Student: The target is heat shock protein 15. Which part of it does this nanobody cover?

The target sequence is: MRIDKYLWCVRYYKTRNIATEACKKGHIRINGEAAKASKEVFPQDKIQIRKDQITYEIVVNDLPESRVGAKLVDLYRTDNTPPEAFEQAQAQQQAQEYYRKKGEGRPTKKDRRELEQFLENE

The starting nanobody is: EVQLLESGGGEVQPGGSLRLSCAASGFTISDYPMHWYRQAPGKQREWVSTIGRFGSTYYAESVKGRFTISRDNAKNTLYLQMSSLRAEDTAVYYCARPAIGEETHFVWGQGTLVTVKP

Predicted complex (target, then binder):
Amino acid sequence: MRIDKYLWCVRYYKTRNIATEACKKGHIRINGEAAKASKEVFPQDKIQIRKDQITYEIVVNDLPESRVGAKLVDLYRTDNTPPEAFEQAQAQQQAQEYYRKKGEGRPTKKDRRELEQFLENE
Amino acid sequence: EVQLLESGGGEVQPGGSLRLSCAASGFTISDYPMHWYRQAPGKQREWVSTIGRFGSTYYAESVKGRFTISRDNAKNTLYLQMSSLRAEDTAVYYCARPAIGEETHFVWGQGTLVTVKP
Repeated sequence: MRIDKYLWCVRYYKTRNIATEACKKGHIRINGEAAKASKEVFPQDKIQIRKDQITYEIVVNDLPESRVGAKLVDLYRTDNTPPEAFEQAQAQQQAQEYYRKKGEGRPTKKDRRELEQFLENE
Repeated sequence: EVQLLESGGGEVQPGGSLRLSCAASGFTISDYPMHWYRQAPGKQREWVSTIGRFGSTYYAESVKGRFTISRDNAKNTLYLQMSSLRAEDTAVYYCARPAIGEETHFVWGQGTLVTVKP
């Protein structure tokens, strides 16, 4: 099974074409090497997926025949992504929302202090 | 309680054959991909073989053509038929089921020792 189809099947991308483009952009690694969209995937392959400022780390359990429901994805892959990756992305999203609400593009030194205080209180 | 119990290990001459069994309880084996792993002394645990949920079989390059994974759904048991055994096949063999839902770890058996005499 091609890596682009596999990633679509296990729901990392909404369409196969989006998964193919991610491979072309170098966002997908299999066993530490950048993967072309046509690269075959096998059980126990370690896959890194750079998406939405998160680097997911997964291991292949099995190859699906088609796109699977969200509740069944764990049968086909194990998610070993460090929890820190999700926490870092969430903090970065909160910072973006804070500056967006102030209506400013680039934060000032004062804005950075206020943001740090806001994040500490949460 | 979910459990896996391996059996069938032992000593064998090079070129010999063994059949390992993994009896599963607390879940239906055919609902999951099932794996065999092995760990030689002083080495990291390595993948050997997988049987997929729909019966597709996969093998590590080092065992391809010599080992056959199978299952008996009526007995809820996973098998590994090993033939043309070599000294480098000496290891403790484990069956495994992947973690799902809120589980954080694979389900492992206690292992069965295979010794291939030099």

Tutor: The modelled site includes the target's loop residues Pro43, Asn61, Asp62 and Leu63, with Gln44 on a strand and Leu75 on a helix. Numbering is sequential along each chain, not by an antibody scheme. Structures and outcomes are computed rather than measured, and each binding change reflects how a structure prediction model rates that variant's interface.

Student: What happens when the binder's CDR2 changes arginine 53 to proline and phenylalanine 54 to leucine?

Tutor: Arg53 rests against target Leu75 and makes a backbone hydrogen bond to Asp62, while Phe54 grazes target Glu65 and Tyr76. This design is predicted to bind far worse than the start, and it has no reliable pose. Proline restricts the backbone and lacks an amide hydrogen, so it may disrupt that bond, but the two mutations are not separated here.

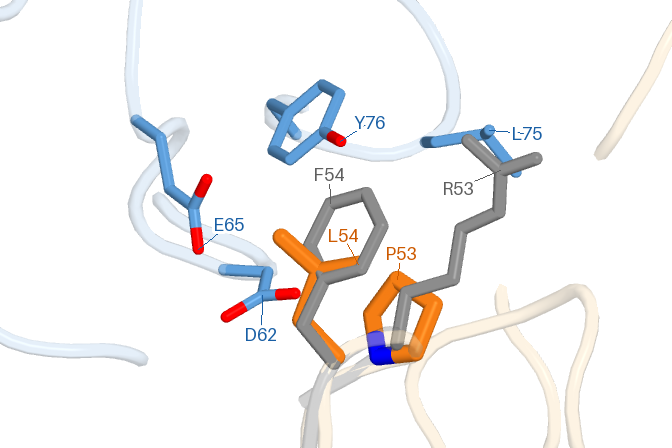
Arginine 53 to proline and phenylalanine 54 to leucine are laid onto the earlier pose, with old side chains gray, new ones orange, and target Asp62, Glu65, Leu75 and Tyr76 blue. Only one of the repeated predictions is pictured each time, with dashes for its possible hydrogen bonds; the text counts only contacts that most of the models share.

Student: What about tyrosine 58 to alanine in the starting binder?

Tutor: Tyr58, in CDR2, lies against target Pro43 and Leu63. Predicted affinity decreases sharply, and the binder cannot be placed with confidence. A methyl group probably cannot cover the nonpolar patch that the ring does.

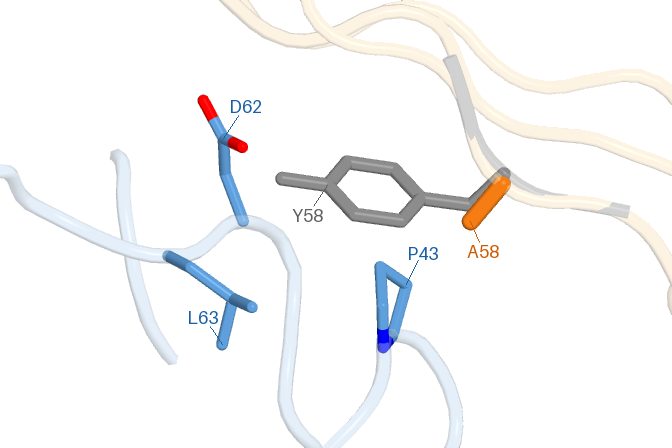
Tyrosine 58 to alanine is laid onto the earlier pose beside target Pro43, Asp62 and Leu63.

Student: And isoleucine 100 to histidine with glycine 101 to tyrosine, in CDR3?

Tutor: Ile100 contacts target Leu75, and Gly101 just brushes Asp74. The pair is predicted to bind far better, making this the best design so far. His100 meets both Asp74 and Leu75, while Tyr101 still only brushes Asp74. Wider coverage of the helix or a stiffer loop could help, but this comparison cannot credit either mutation alone.

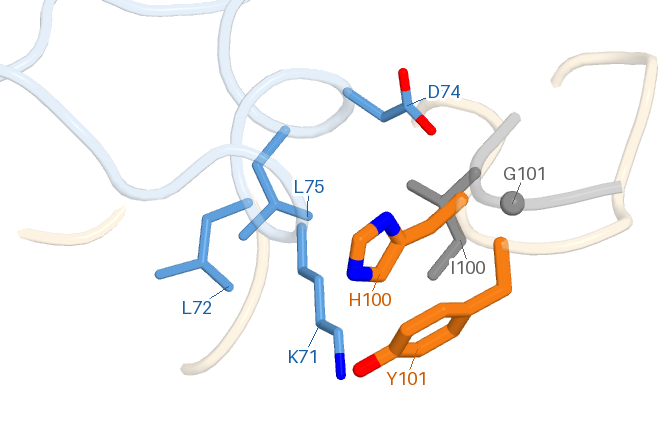
Isoleucine 100 to histidine and glycine 101 to tyrosine appear with target Lys71, Leu72, Asp74 and Leu75.

Student: With both carried forward, what does alanine 99 to tyrosine do?

Tutor: Ala99, also in CDR3, has only a glancing contact with target Asp74. The mutation is predicted to destabilize the complex greatly. Tyr99 lies against target Asp74 and Thr78 and hydrogen bonds to the backbone of Asp79. Binder Tyr101 gains target Lys71, while binder Pro98 loses target Asn61. The added contacts do not explain the result; perhaps the bulky ring strains the loop.

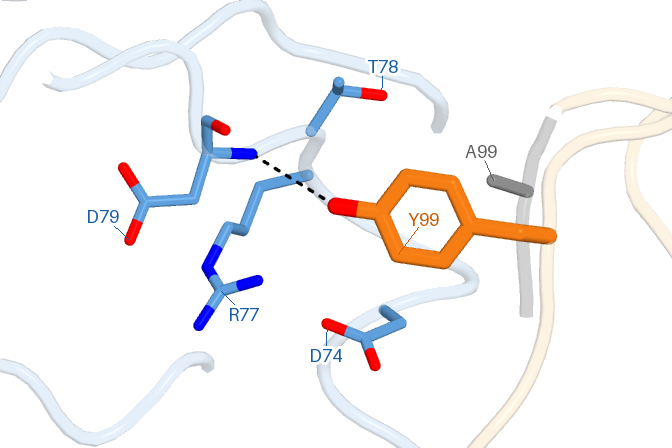
Alanine 99 to tyrosine is shown with target Asp74, Arg77, Thr78 and Asp79.

Student: How does histidine 100 to tyrosine compare with the best design so far?

Tutor: His100 sits against target Asp74 and Leu75. Predicted affinity is much lower with tyrosine. It keeps Leu75 but loses Asp74, suggesting that the larger ring fits this part of the helix poorly.

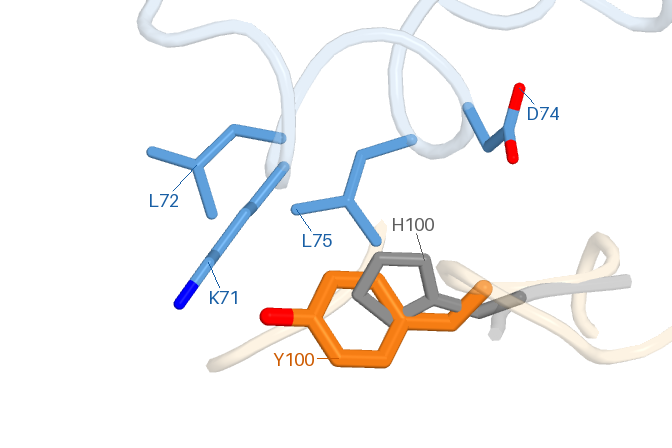
Histidine 100 to tyrosine is shown with target Lys71, Leu72, Asp74 and Leu75.

Student: What about histidine 100 to isoleucine together with phenylalanine 106 to aspartate?

Tutor: His100 contacts target Asp74 and Leu75, and Phe106, later in CDR3, skims target Asn61 and Thr78. The combination is predicted to be very damaging and gives no dependable pose. A charge in place of a nonpolar ring could be costly, though either mutation might contribute.

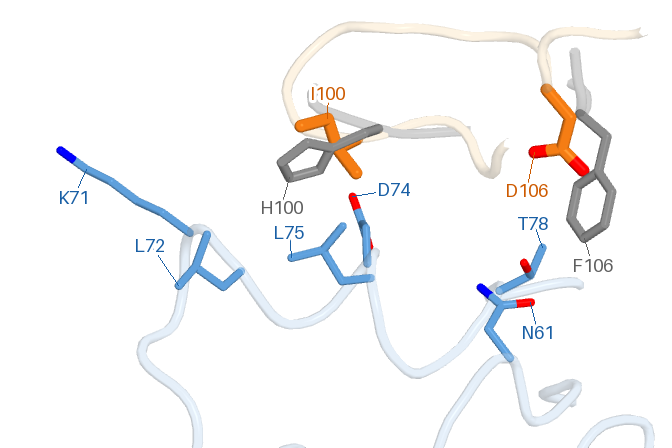
Histidine 100 to isoleucine and phenylalanine 106 to aspartate appear with target Asn61, Asp74, Leu75 and Thr78.

Student: And phenylalanine 54 to leucine by itself?

Tutor: In the best design so far, Phe54 rests on target Glu65. Leucine is predicted to be tolerated, with essentially no change, and is not carried forward. It keeps the Glu65 contact, so a ring seems unnecessary. That points toward Pro53 as the problem in the earlier pair, although CDR3 differs between the two designs.

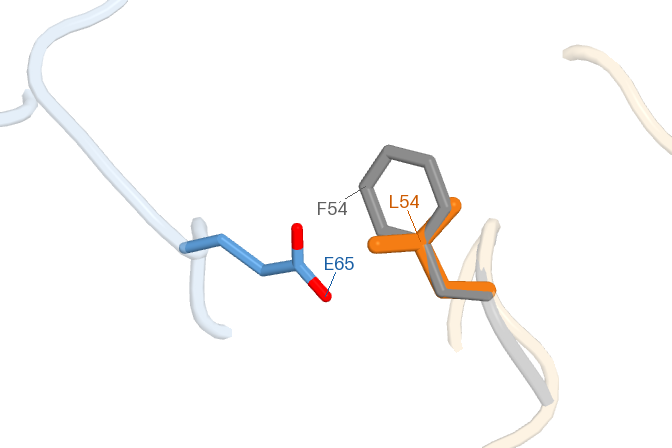
Phenylalanine 54 to leucine appears beside target Glu65, with the old binder laid onto the new pose.

Student: What does tyrosine 58 to histidine do?

Tutor: Tyr58 covers target Pro43 and Leu63. This design is predicted to bind far worse, and its placement is uncertain. Histidine is aromatic, but probably too small or too polar for that patch.

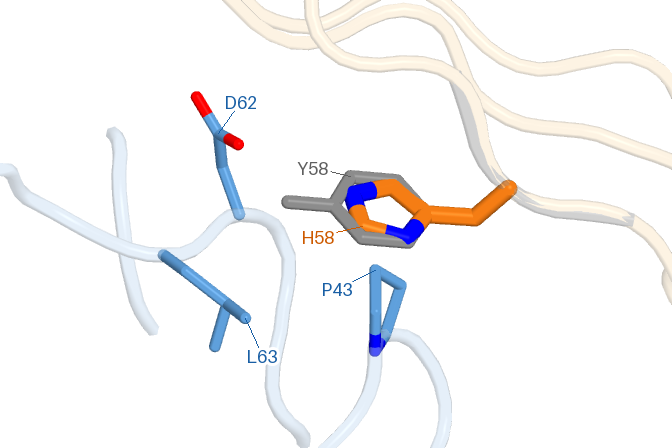
Tyrosine 58 to histidine is laid onto the earlier pose near target Pro43, Asp62 and Leu63.

Student: How about glutamate 102 to tyrosine with phenylalanine 106 to leucine?

Tutor: Glu102, in CDR3, has no consistent contact with the target, and Phe106 lightly touches target Asn61 and Thr78. Predicted affinity decreases steeply. No trustworthy pose emerges, so contacts cannot explain the loss. Either mutation might alter the shape of CDR3.

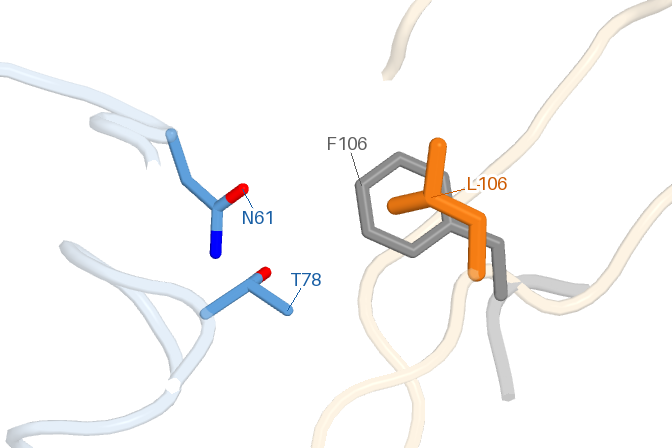
Phenylalanine 106 to leucine is shown with target Asn61 and Thr78.

Student: And tyrosine 58 to serine?

Tutor: This again replaces the ring lying on target Pro43 and Leu63. Serine is predicted to be highly damaging, leaving the pose unresolved. Alanine, histidine and serine together suggest that this position needs a broad, largely nonpolar surface, which a hydroxyl on a short side chain cannot supply.

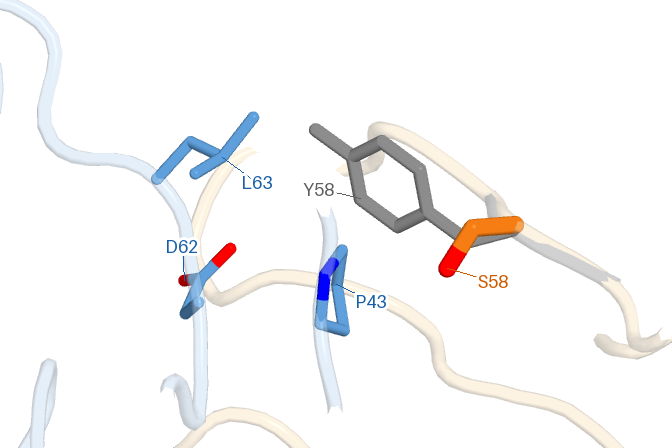
Tyrosine 58 to serine is laid onto the earlier pose beside target Pro43, Asp62 and Leu63.

Student: What happens with threonine 50 to isoleucine?

Tutor: Thr50, in CDR2, touches target Pro43. Predicted affinity is far lower than for the best design so far. Ile50 keeps Pro43 and reaches target Asp62, while binder Pro98 loses target Asn61. A larger nonpolar group may crowd the charged aspartate without offering it a hydrogen bond.

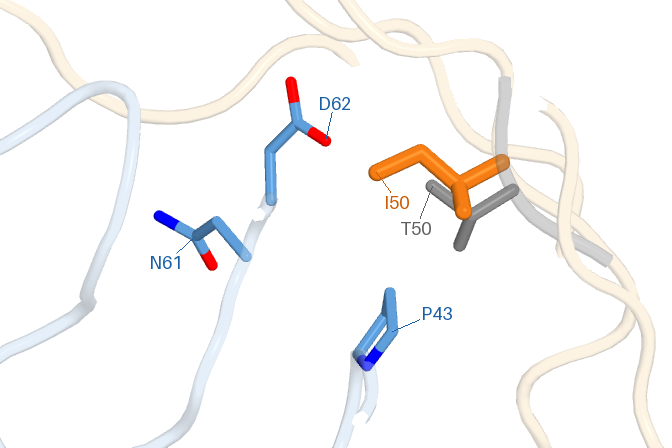
Threonine 50 to isoleucine is shown with target Pro43, Asn61 and Asp62.

Student: And glycine 52 to alanine, in the same loop?

Tutor: Gly52 only just reaches target Asp62. Alanine is predicted to destabilize the complex severely, and no reliable pose remains. There may be no room for a methyl group, or the loop may need a backbone shape that favors glycine.

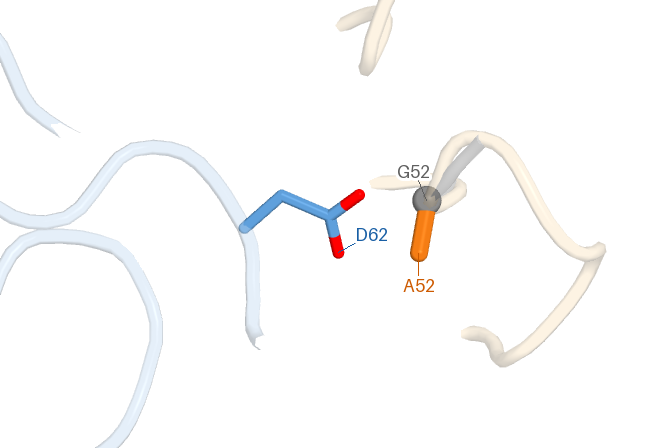
Glycine 52 to alanine is laid onto the earlier pose next to target Asp62.

Student: What about threonine 50 to isoleucine combined with histidine 100 to phenylalanine?

Tutor: Thr50 contacts target Pro43, and His100 contacts target Asp74 and Leu75. The design is predicted to bind much worse and cannot be positioned confidently. Ile50 alone is already unfavorable, so this says little about Phe100.

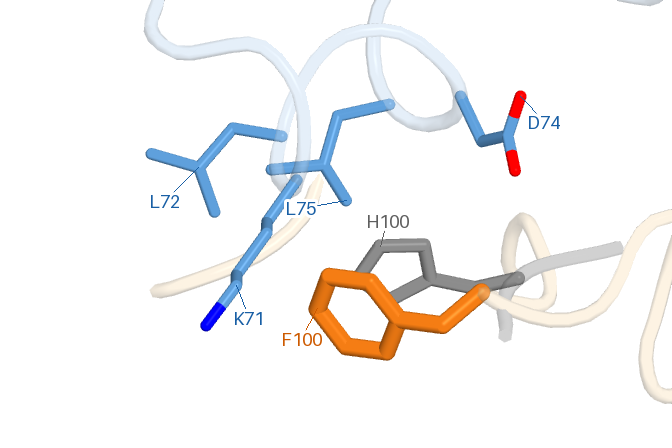
Histidine 100 to phenylalanine is shown with target Lys71, Leu72, Asp74 and Leu75.

Student: And glycine 52 to asparagine with phenylalanine 106 to histidine?

Tutor: Both original residues make faint contacts, Gly52 with target Asp62 and Phe106 with target Asn61 and Thr78. Predicted affinity decreases greatly, with no pose firm enough to interpret. Given the alanine result, losing Gly52 might be enough, but the share due to His106 is unknown.

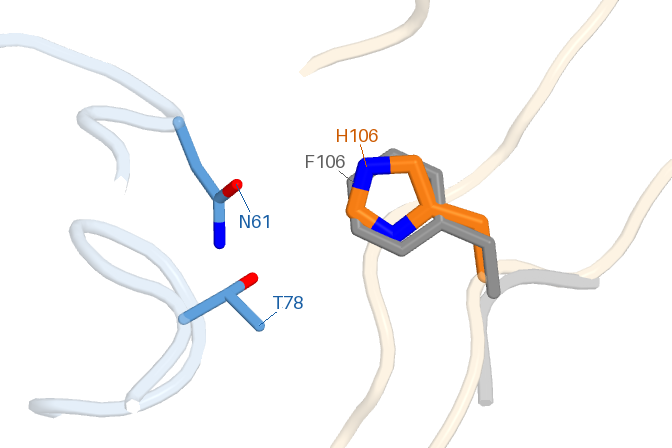
Phenylalanine 106 to histidine is shown with target Asn61 and Thr78.

Student: What does histidine 100 to isoleucine do on its own?

Tutor: His100 lies against target Asp74 and Leu75. Predicted affinity increases, and this becomes the best design so far. Ile100 keeps both contacts. Elsewhere, binder Tyr58 gains target Phe42, binder Tyr101 gains target Lys71, and binder Pro98 trades target Asn61 for Leu75. A branched hydrocarbon plausibly suits the leucine and lets the binder settle more snugly. The result also implicates Asp106 in the earlier design that pairs it with Ile100.

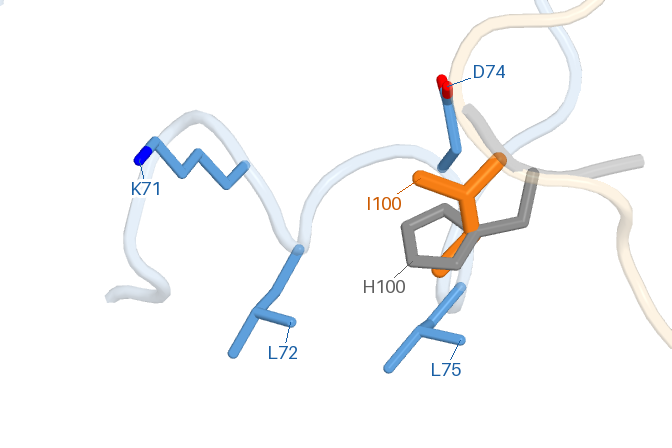
Histidine 100 to isoleucine is shown with target Lys71, Leu72, Asp74 and Leu75.

Student: With Ile100 carried forward, what about phenylalanine 106 to leucine?

Tutor: Phe106 now rests against target Asn61. The leucine design is predicted to bind worse. Leu106 makes no lasting contact with the target, although binder Pro98 regains Asn61. Leucine probably lacks the reach and flat face of the ring.

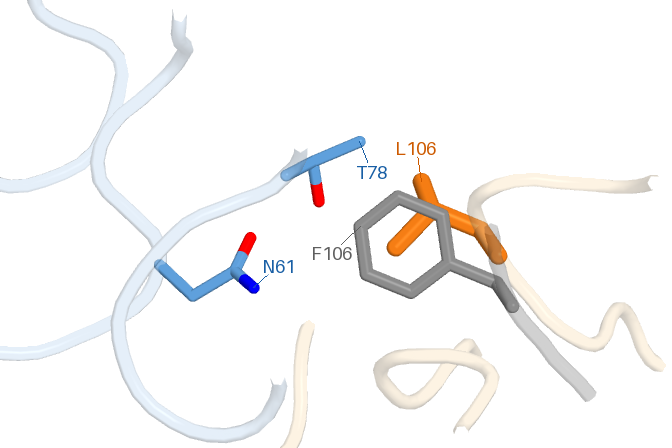
Phenylalanine 106 to leucine appears beside target Asn61 and Thr78.

Student: Which design is best overall?

Tutor: It is the one with Ile100 and Tyr101 that keeps Phe106: EVQLLESGGGEVQPGGSLRLSCAASGFTISDYPMHWYRQAPGKQREWVSTIGRFGSTYYAESVKGRFTISRDNAKNTLYLQMSSLRAEDTAVYYCARPAIYEETHFVWGQGTLVTVKP

Its predicted affinity is far higher than the start's, and its modelled interface is moderately confident. Since position 100 is isoleucine again, the only net mutation is glycine 101 to tyrosine, which therefore accounts for the predicted gain. Here Tyr101 lies against target Lys71 and makes a backbone hydrogen bond to Asp74, which may anchor CDR3 on the helix.

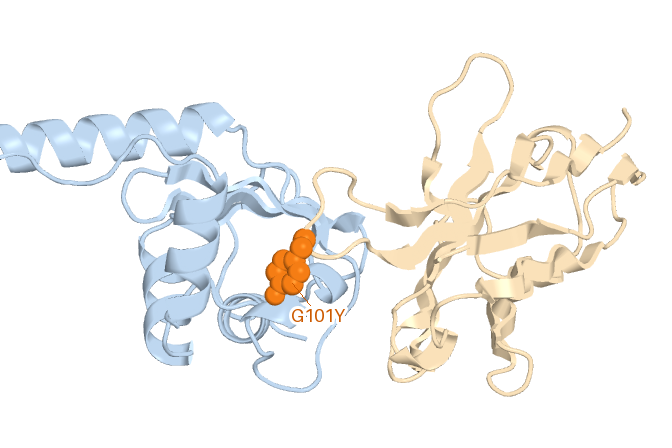
The whole final complex shows the target in pale blue and the binder in pale orange, with the side chain from glycine 101 to tyrosine as orange spheres.

Student: So what does this target want from a binder?

Tutor: Along the target's Lys71, Asp74 and Leu75, the predictions favor tyrosine at binder position 101 and a branched nonpolar residue at 100, where isoleucine ranks above histidine and tyrosine far below both. Binder Tyr32, Pro33, Arg53 and Pro98 also gather around Leu75. Arg53 hydrogen bonds to target Tyr76 and, through the backbone, to Asp62.

At target Phe42 and Pro43, they favor the large ring of binder Tyr58, with the small Thr50 also on Pro43. At target Asn61, they favor the aromatic Phe106. Hydrogen bonds from binder Tyr37 to target Gln44 and from binder His105 to target Asn80 add polar contacts, though no mutation tests them. Binder position 54 accepts phenylalanine or leucine.

The predictions argue against shrinking the binder's Tyr58, adding bulk at Thr50, Gly52 or Ala99, placing leucine or aspartate at 106, and probably placing proline at 53. They favor side chains that fit the available space, since extra contacts at 50 and 99 come with much lower predicted affinity.